Designing an antibody Fv against Gar1

The starting design is an antibody Fv modelled against a largely β-strand surface of Gar1, an H/ACA RNA-protein complex protein from a Candidatus Bathyarchaeota archaeon.

Starting design: VH: QVQLVQSGAEVKKPGASVKVSCKASGYTDDDHKMHWVRQAPGQGLEWMGYIYSLYDYQKYNEKFRGKATMTSDTSASTAYMELSSLRSDDTAVYYCARPDYTEGPREYWGQGTTVTVSS VL: DIVMTQSPSTLSASVGDRVTITCKASQDIYQFVAWYQQKPGKAPKLLISDANILLSGVPSRFSGSGSGTEFTLTISSLQPDDFATYFCQQTAVYPRTFGQGTKLEIK

Target: MRRLGKILHASKSRSLIVKLEKPTPPKPGSKVFDEKLKEVGIVTDVFGPVSSPYVSIKPLITKLENYVGKTVYVLKD

The predicted pose of the binder on its target:
């Protein structure tokens, strides 16, 4: 598992937005997990500055607000 | 309730440019992706790109990179798309669209702007 | 780019019929499919997101299903207002891509 960062907010387009802690982005289509290895969503977009990208996660969960502030992970490449 | 109102139809000659506007009414908010979609006469739908004003970021379909330039004026609640070096195959209806899940799943579309390029 | 292939291209049916439109993705996209209705001279209207989530104000006779690479839109009892062209769209990756459309003609 590779740590991406904390969920910043749930966008009005029903995405979870993460600011990456490191500049290496996950591949689009990567499954995203919480600390308990529960599937949270799928990476659908990488955007923003090259040095500090954001990731959009299309959720597989409900009640997105409960996930704001939680740390998320992807499988190691 | 959001409404997207686009600028009126345009008739242009090859080589000209056009700037289509898309104004949101009902509220001002920059936490959304404003998408642009085109539909050539009798054809299907083609995604052109989005602008995400909150993050000052644009993503383009590579097919339209260099053809289309998307901008926004957040204070006017207006997104723009400029098409440069117009050709006859740029003749289409151009739509703006934005998803909004604030009160359940919704997506707002502008009425479309017809751009006709003819010699 | 992910290719979305719709079938059929044209569908003729009677009021009250159950109709099904199929969309096939060129790769696994989970449930990230949207369905649109478009009437002549009007903008597309989003009916279903994420394969099976019905949008606000859309009649319950519309439903969607599928996952992976194959998806369906179903109208359980066709009404005269349902005469339109229908598009699927994948929402998994960029660029977003649409199916070629299905024209639904009412007999």
């Amino acid at each position: 598992m590779r740590r991406l960062g904390k969920i910043l907010h749930a966008s009005k387009s029903r995405s979870l937005i993460v600011k990456l802690e490191k500049p290496t982005p996950p591949k689009p289509g990567s499954k995203v997990f919480d600390e308990k290895l529960k599937e949270v969503g799928i990476v659908t977009d990488v955007f923003g500055p090259v040095s500090s990208p954001y990731v959009s996660i299309k959720p597989l969960i409900t009640k997105l607000e409960n996930y704001v502030g939680k740390t998320v992970y992807v499988l190691k490449d | 309730q959001v409404q997207l109102v686009q600028s009126g139809a345009e008739v242009k000659k090859p080589g000209a440019s056009v700037k289509v506007s898309c104004k949101a009414s009902g509220y001002t908010d920059d936490d959304h992706k404003m998408h642009w979609v085109r539909q050539a006469p009798g054809q299907g739908l083609e995604w052109m790109g989005y602008i995400y004003s909150l993050y000052d970021y644009q993503k383009y379909n590579e097919k339209f990179r260099g053809k289309a330039t998307m901008t926004s004026d957040t204070s006017a609640s207006t997104a723009y798309m400029e098409l440069s070096s117009l050709r006859s195959d740029d003749t289409a209806v151009y739509y703006c669209a934005r998803p909004d899940y604030t009160e359940g799943p919704r997506e707002y579309w502008g009425q479309g702007t017809t751009v006709t390029v003819s010699s | 780019d992910i290719v979305m292939t719709q079938s059929p291209s044209t569908l003729s049916a009677s009021v009250g019929d159950r109709v099904t439109i199929t969309c096939k993705a060129s790769q696994d996209i989970y449930q990230f499919v949207a369905w649109y209705q478009q009437k002549p001279g009007k903008a597309p209207k989003l009916l279903i997101s994420d394969a099976n989530i019905l949008l606000s104000g859309v009649p319950s006779r519309f439903s969607g299903s599928g996952s992976g690479t194959e998806f369906t839109l179903t109208i359980s009892s066709l009404q005269p207002d349902d005469f339109a062209t229908y598009f699927c769209q994948q929402t998994a990756v960029y660029p977003r891509t649409f199916g070629q459309g299905t024209k639904l003609e009412i007999k």

All structures and outcomes here come from computational predictions assessed at the binding interface, not from measurements. Binder residues carry H: or L: for the heavy or light chain, and target residues have no prefix. Numbering runs sequentially along each chain.

The interface centres on Asp45 of the target. H:Lys33 and H:Lys59 form salt bridges with it, H:Tyr50 hydrogen-bonds to it, and L:Tyr94 rests against it. Nearby, H:Tyr52, H:Tyr55 and H:Tyr57 gather around Phe47. CDR-H1 and CDR-H3 meet the loop containing Lys12 and Ser13, while the light chain covers Pro28, Ile42 and Lys58. Each round mutates the incumbent, the best design so far, and only improvements are carried forward.

Can H:L54I be regarded as beneficial for engaging the target? No, it is predicted to be strongly detrimental. H:Leu54 in CDR-H2 only grazes His9, yet the isoleucine variant has no reliable bound pose. So light a contact does not explain the loss, though a β-branched side chain may fit the loop poorly.

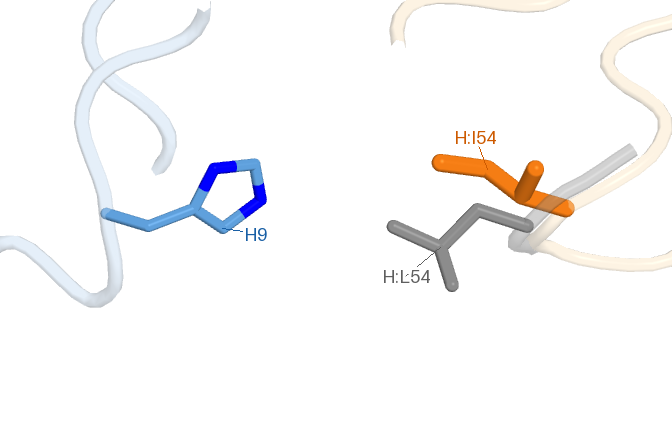
H:L54I beside His9, with the old side chain in gray, the new one in orange and the target in blue. Here and below, any dashes link polar atoms that lie close in one sampled model; only those that persist from model to model count as bonds in the text.

Would the L:Y94R variant bind less well than the incumbent? Yes, it is predicted to bind far less well. L:Tyr94 in CDR-L3 lies against Asp45, and with arginine no convincing complex emerges. Arginine looks like a natural partner for aspartate, but it may crowd positive charge into a site already served by lysines.

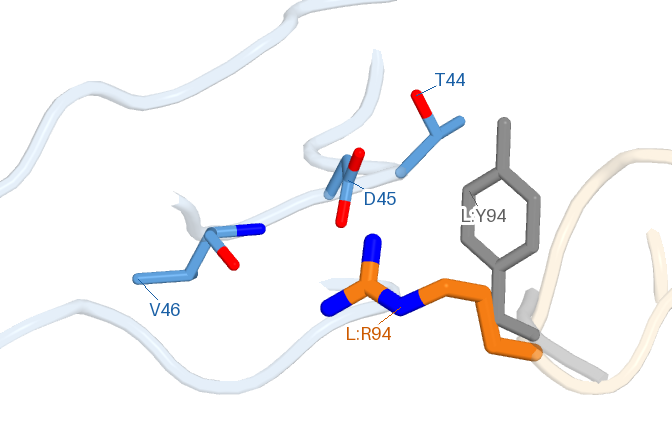
L:Y94R laid onto the incumbent's pose, with Thr44, Asp45 and Val46.

Is the variant with H:K33Y and H:K59Y a stronger binder than the incumbent? No, it is modelled as much weaker. Both lysines pair with Asp45, and H:Lys59 also hydrogen-bonds to the Val46 backbone. With tyrosines the binder cannot be placed reliably, probably because neutral rings cannot replace salt bridges, though the two mutations' effects are not separated.

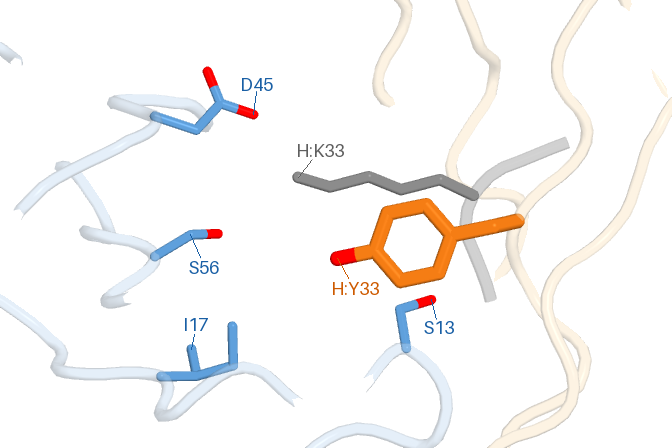
H:K33Y laid onto the incumbent's pose, with Ser13, Ile17, Asp45 and Ser56.

Could H:P99G boost binding to the target? Yes, it is predicted to do so, and this variant becomes the incumbent. H:Pro99 in CDR-H3 sits against Ser13, whereas glycine makes no lasting contact. H:Tyr101 loses its backbone hydrogen bond with Lys12, and H:Tyr55 stops packing against His9. In exchange, H:Thr102 bonds backbone to backbone with Ser13, and H:Glu103 reaches Thr44, although this puts it near the like-charged Asp45. Glycine's flexibility may let the loop settle more comfortably.

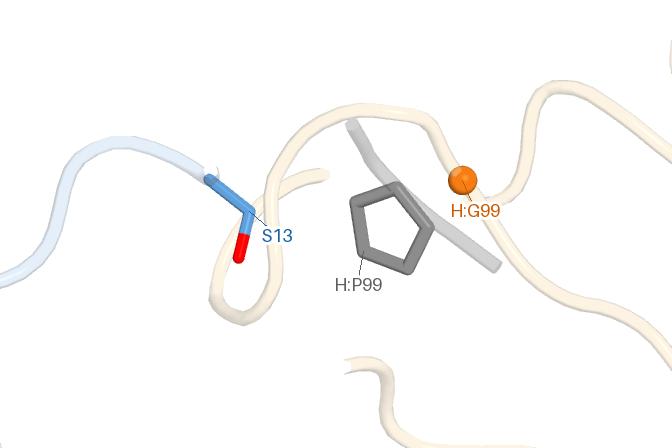
H:P99G beside Ser13.

What happens to binding if we go with H:Y55W and L:D50L? Predicted binding gets much weaker. In the incumbent, H:Tyr55 hydrogen-bonds to His9 and nestles against Phe47 and Tyr54, while L:Asp50 only brushes Lys58. The variant has no dependable pose. Tryptophan's bulk, the missing hydroxyl or the lost negative charge could each contribute.

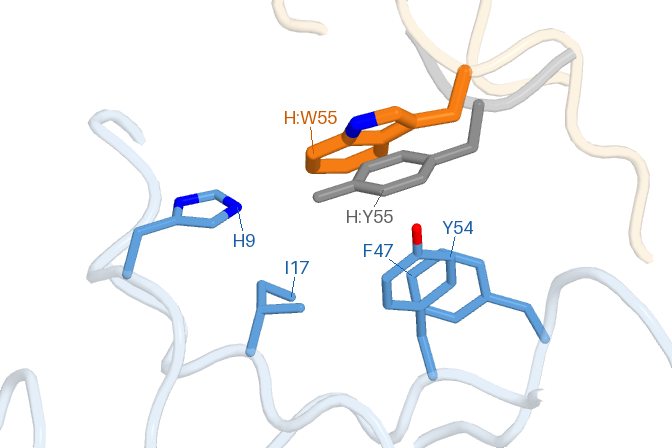
H:Y55W laid onto the incumbent's pose, with His9, Ile17, Phe47 and Tyr54.

What does H:Y57N do to affinity? It leaves predicted affinity about the same and is not kept. H:Tyr57 covers Phe47 and Gly48, while asparagine reaches only Phe47. New hydrogen bonds from H:His32 to Ser13 and from L:Tyr30 to the Gly29 backbone may offset the smaller footprint.

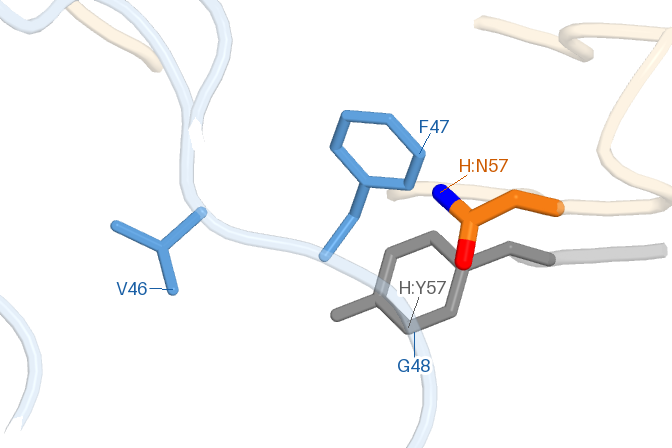
H:Y57N with Val46, Phe47 and Gly48.

Can H:K33I with L:R96H be regarded as beneficial? No, the pair is computed to be highly detrimental. Replacing L:Arg96 might ease repulsion with Lys58, but replacing H:Lys33 removes a salt bridge to Asp45, and no trustworthy pose remains. The lost bridge is a plausible cause, although neither mutation is tested alone.

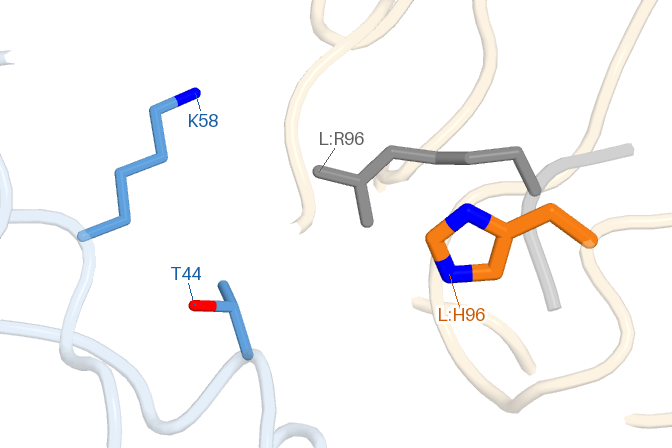
L:R96H with Thr44 and Lys58.

Would the H:Y50T variant bind less well than the incumbent? Yes, far less well, according to the prediction. H:Tyr50 both presses against Asp45 and hydrogen-bonds to it, and the threonine variant finds no clear seat on the target. Threonine also has a hydroxyl, but is probably too short to deliver it to the same place.

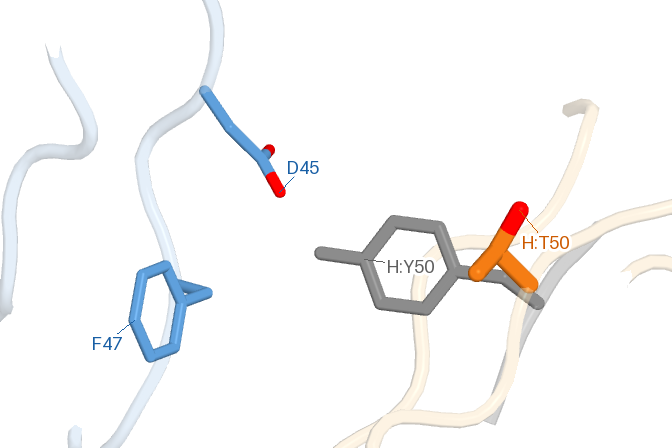
H:Y50T laid onto the incumbent's pose, with Asp45 and Phe47.

Is the H:Y50V variant a stronger binder than the incumbent? No, it is predicted to be much weaker. Valine loses the tyrosine's hold on Asp45, and the binder shifts. H:Tyr57 leaves Gly48 and hydrogen-bonds to Asp45, while the H:Lys33 salt bridge and the bond from H:Lys59 to Val46 disappear. This suggests that H:Tyr50 also keeps its neighbours aligned with the target.

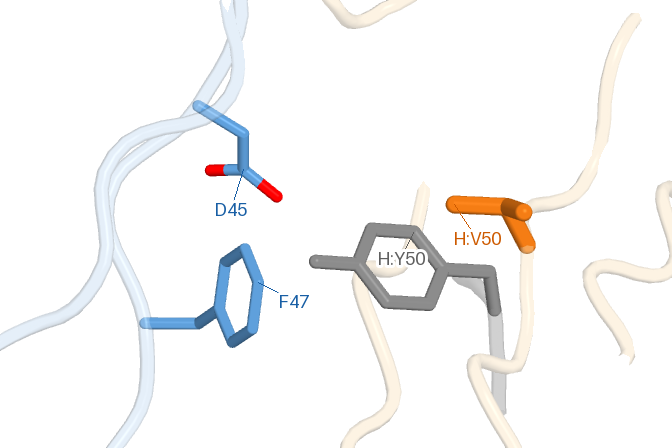
H:Y50V with Asp45 and Phe47.

Could L:V93I tighten the binder's grip? Yes, modelled binding improves, and the mutation joins H:P99G in the incumbent. Both valine and isoleucine lean on Pro28, and elsewhere H:Glu103 gains contact with Ser56. The extra carbon may fit the nonpolar proline ring more snugly.

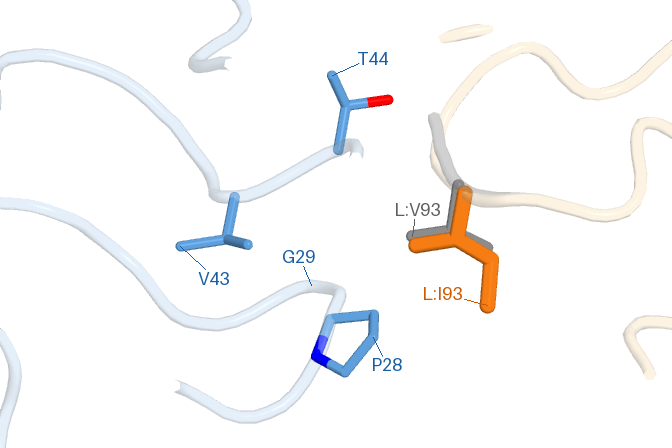
L:V93I with Pro28, Gly29, Val43 and Thr44.

What happens if we go with H:Y50M and H:Y55W? Computed binding gets far weaker. The pair removes the tyrosines that hydrogen-bond to Asp45 and His9, and the binder's placement becomes uncertain. This fits the earlier losses at H:Tyr50, but leaves tryptophan's own effect unknown.

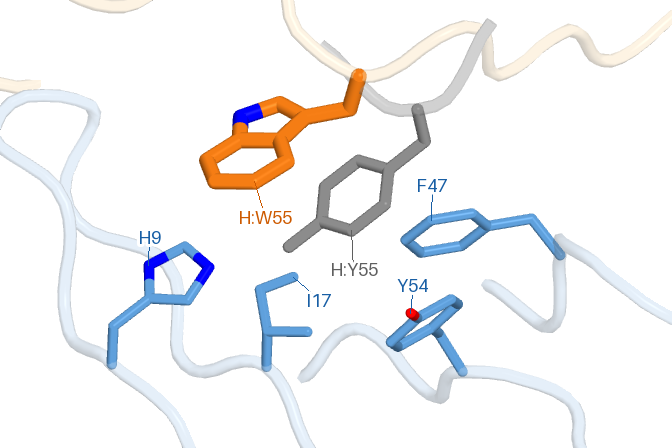
H:Y55W laid onto the incumbent's pose, with His9, Ile17, Phe47 and Tyr54.

What does L:Y94A do to affinity? It sharply reduces predicted affinity. Alanine does not keep the tyrosine's contact with Asp45, H:Lys59 loses its bond to Val46, and H:Glu103 leaves Thr44. New contacts from H:Asp31 to Ser11 and Lys12 apparently cannot compensate. Taken with the arginine result, this suggests that the site favors an aromatic ring.

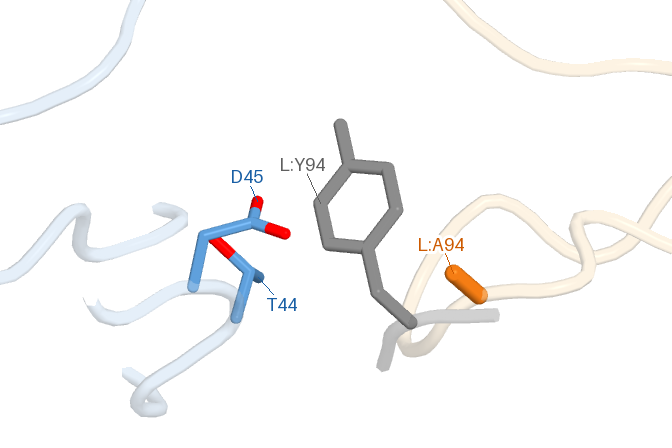
L:Y94A with Thr44 and Asp45.

Can H:D29Y with L:I93L be regarded as beneficial? No, the pair is predicted to be inconsequential, and neither is kept. Tyrosine gives up the salt bridge from H:Asp29 to Lys12, while leucine stays against Pro28. Elsewhere, L:Asp50 gains a salt bridge with Arg14, and H:Glu103 stops packing against Lys58. The Lys12 bridge looks dispensable, though gains and losses may simply cancel.

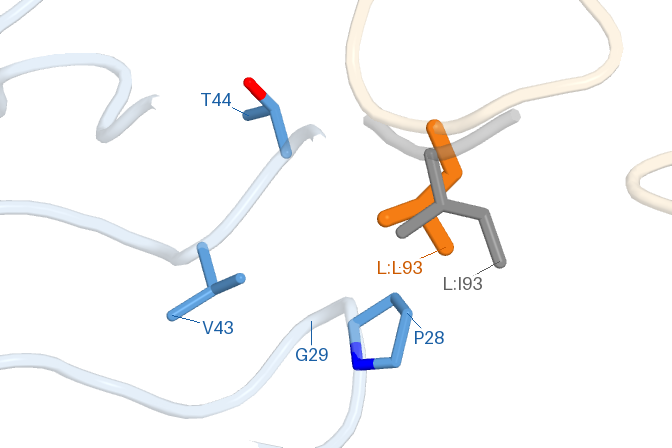
L:I93L with Pro28, Gly29, Val43 and Thr44.

Would the variant with L:A92G and L:Y94F bind less well than the incumbent? Yes, it is expected to bind less well. Phenylalanine preserves the packing against Asp45, but glycine only skims Thr44, where L:Ala92 makes a backbone hydrogen bond. H:Glu103 also loses hydrogen bonds to Ser56 and Lys58. A looser CDR-L3 or the missing tyrosine hydroxyl could be responsible.

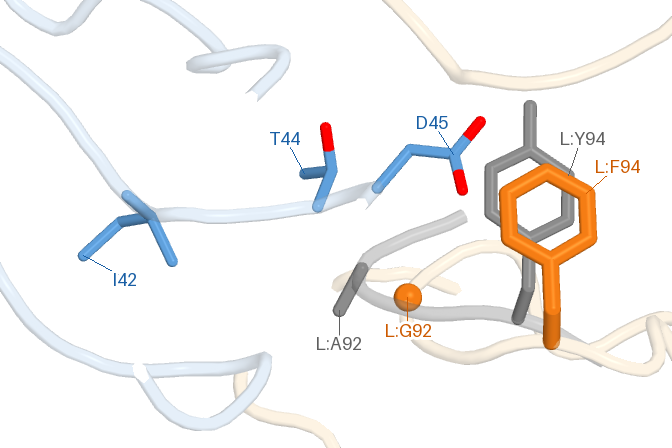
L:A92G and L:Y94F with Ile42, Thr44 and Asp45.

Is the variant with L:Y30E and L:A92T a stronger binder than the incumbent? No, it is modelled as weaker. L:Tyr30 in CDR-L1 lies across Lys31 and Ile42, whereas glutamate hardly reaches Lys31 despite their opposite charges. Threonine keeps the backbone bond to Thr44, and the H:Asp29 bridge to Lys12 drops out. Lost ring packing is a plausible cause, but threonine may contribute too.

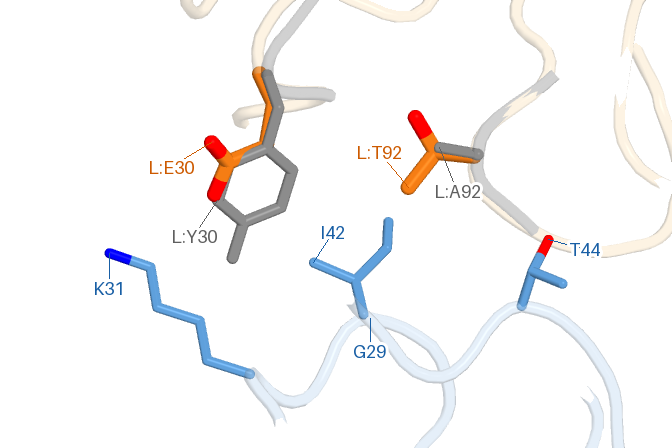
L:Y30E and L:A92T with Gly29, Lys31, Ile42 and Thr44.

Could H:E103W with L:F32D boost binding? No, the pair is predicted to reduce it. H:Glu103 touches Thr44, Ser56 and Lys58, while tryptophan finds no consistent partner. Replacing L:Phe32 trades packing against Ile42, Lys58 and Leu60 for a salt bridge with Lys58. The binder shifts, with H:Asp31 gaining contacts around Ser11 as L:Tyr30 leaves Lys31 and Ile42. The new charge pair seems too little to repay the lost packing.

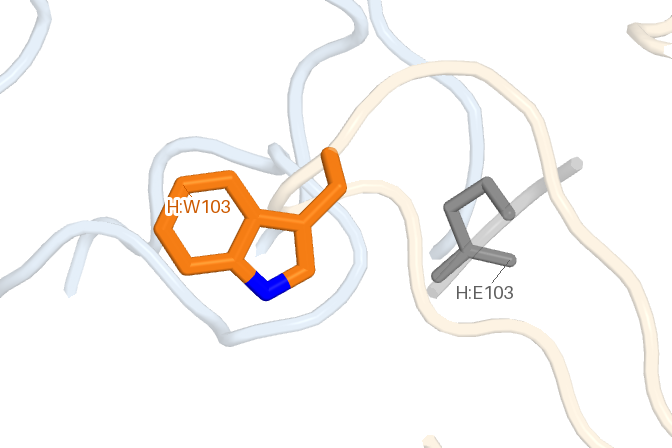
H:E103W with the old binder laid onto the new pose, and no target residue near enough to draw.

What happens if we go with H:Y50V and L:I93A? Predicted binding gets much weaker. The side chains that meet Asp45 and Pro28 both shrink, and no reliable complex results. H:Y50V is already very damaging alone, so this round says little about the alanine.

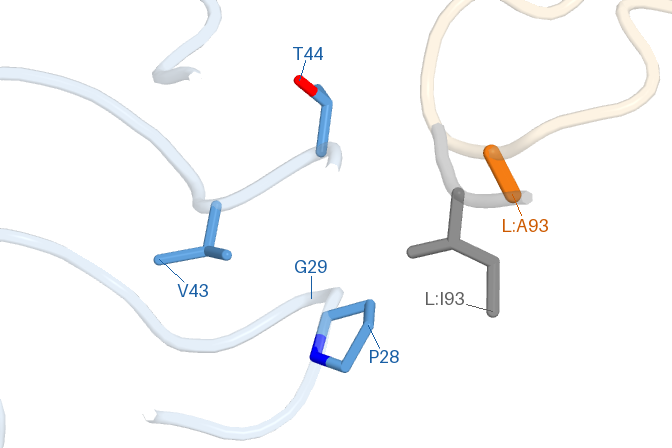
L:I93A with Pro28, Gly29, Val43 and Thr44.

What do H:Y57F and L:A92L do to affinity? They raise predicted affinity, and both enter the incumbent. H:Phe57 covers Phe47 and Gly48 as tyrosine does, so those contacts appear not to need the hydroxyl. L:Leu92 keeps the backbone bond to Thr44 and reaches Ile42, which L:Phe32 now leaves. A better nonpolar fit at Ile42 may help, but the gain belongs to the pair.

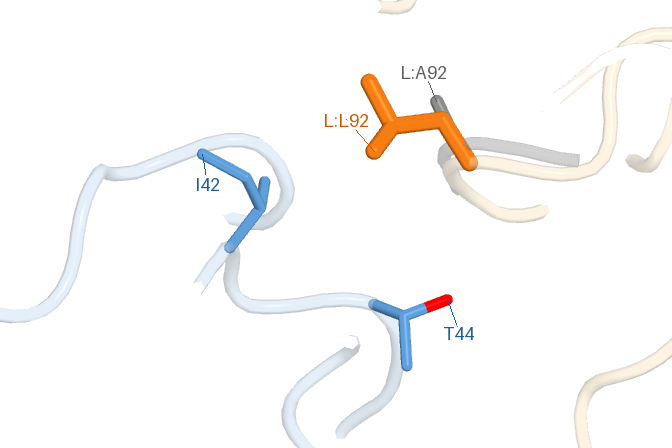
L:A92L with Ile42 and Thr44.

The best design overall carries H:Y57F, H:P99G, L:A92L and L:V93I. It has a confidently modelled interface and is predicted to bind far better than the starting design.

Final design: VH: QVQLVQSGAEVKKPGASVKVSCKASGYTDDDHKMHWVRQAPGQGLEWMGYIYSLYDFQKYNEKFRGKATMTSDTSASTAYMELSSLRSDDTAVYYCARGDYTEGPREYWGQGTTVTVSS VL: DIVMTQSPSTLSASVGDRVTITCKASQDIYQFVAWYQQKPGKAPKLLISDANILLSGVPSRFSGSGSGTEFTLTISSLQPDDFATYFCQQTLIYPRTFGQGTKLEIK

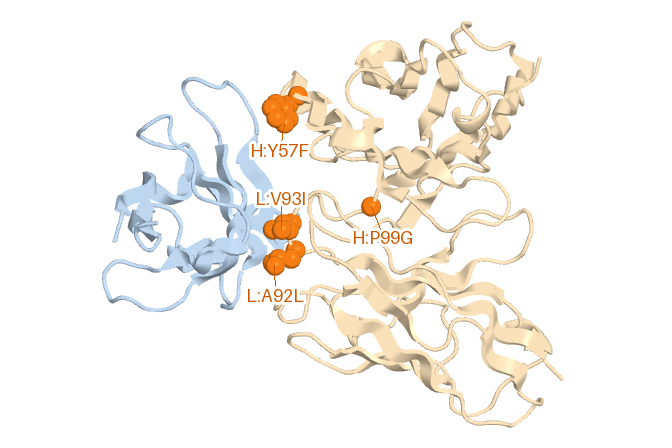
The final complex, with the target in pale blue, the binder in pale orange and the side chains that differ from the start as orange spheres.

Above all, the predictions favor an intact network around Asp45: positive charges at H:Lys33 and H:Lys59, a hydrogen-bonding ring at H:Tyr50, and an aromatic ring at L:Tyr94. The evidence is firmest for the tyrosines, since the lysines change only in paired mutations. Around Phe47, the favored design keeps H:Tyr52 and H:Tyr55, with H:Leu54 between them, while the H:Phe57 position is more tolerant.

On the light chain, the predictions favor rings at L:Tyr30 and L:Phe32 over the patch spanning Lys31, Ile42, Lys58 and Leu60, and sizeable aliphatic side chains at L:Leu92 and L:Ile93 against Ile42 and Pro28. In CDR-H3 they favor flexibility at H:Gly99, with H:Tyr101 meeting Ser13 and Arg14 and H:Glu103 hydrogen-bonding to Ser56. They argue against shrinking the rings at Asp45, neutralizing its lysine partners, or replacing a well-packed aromatic residue with a charged one merely because an opposite charge lies nearby.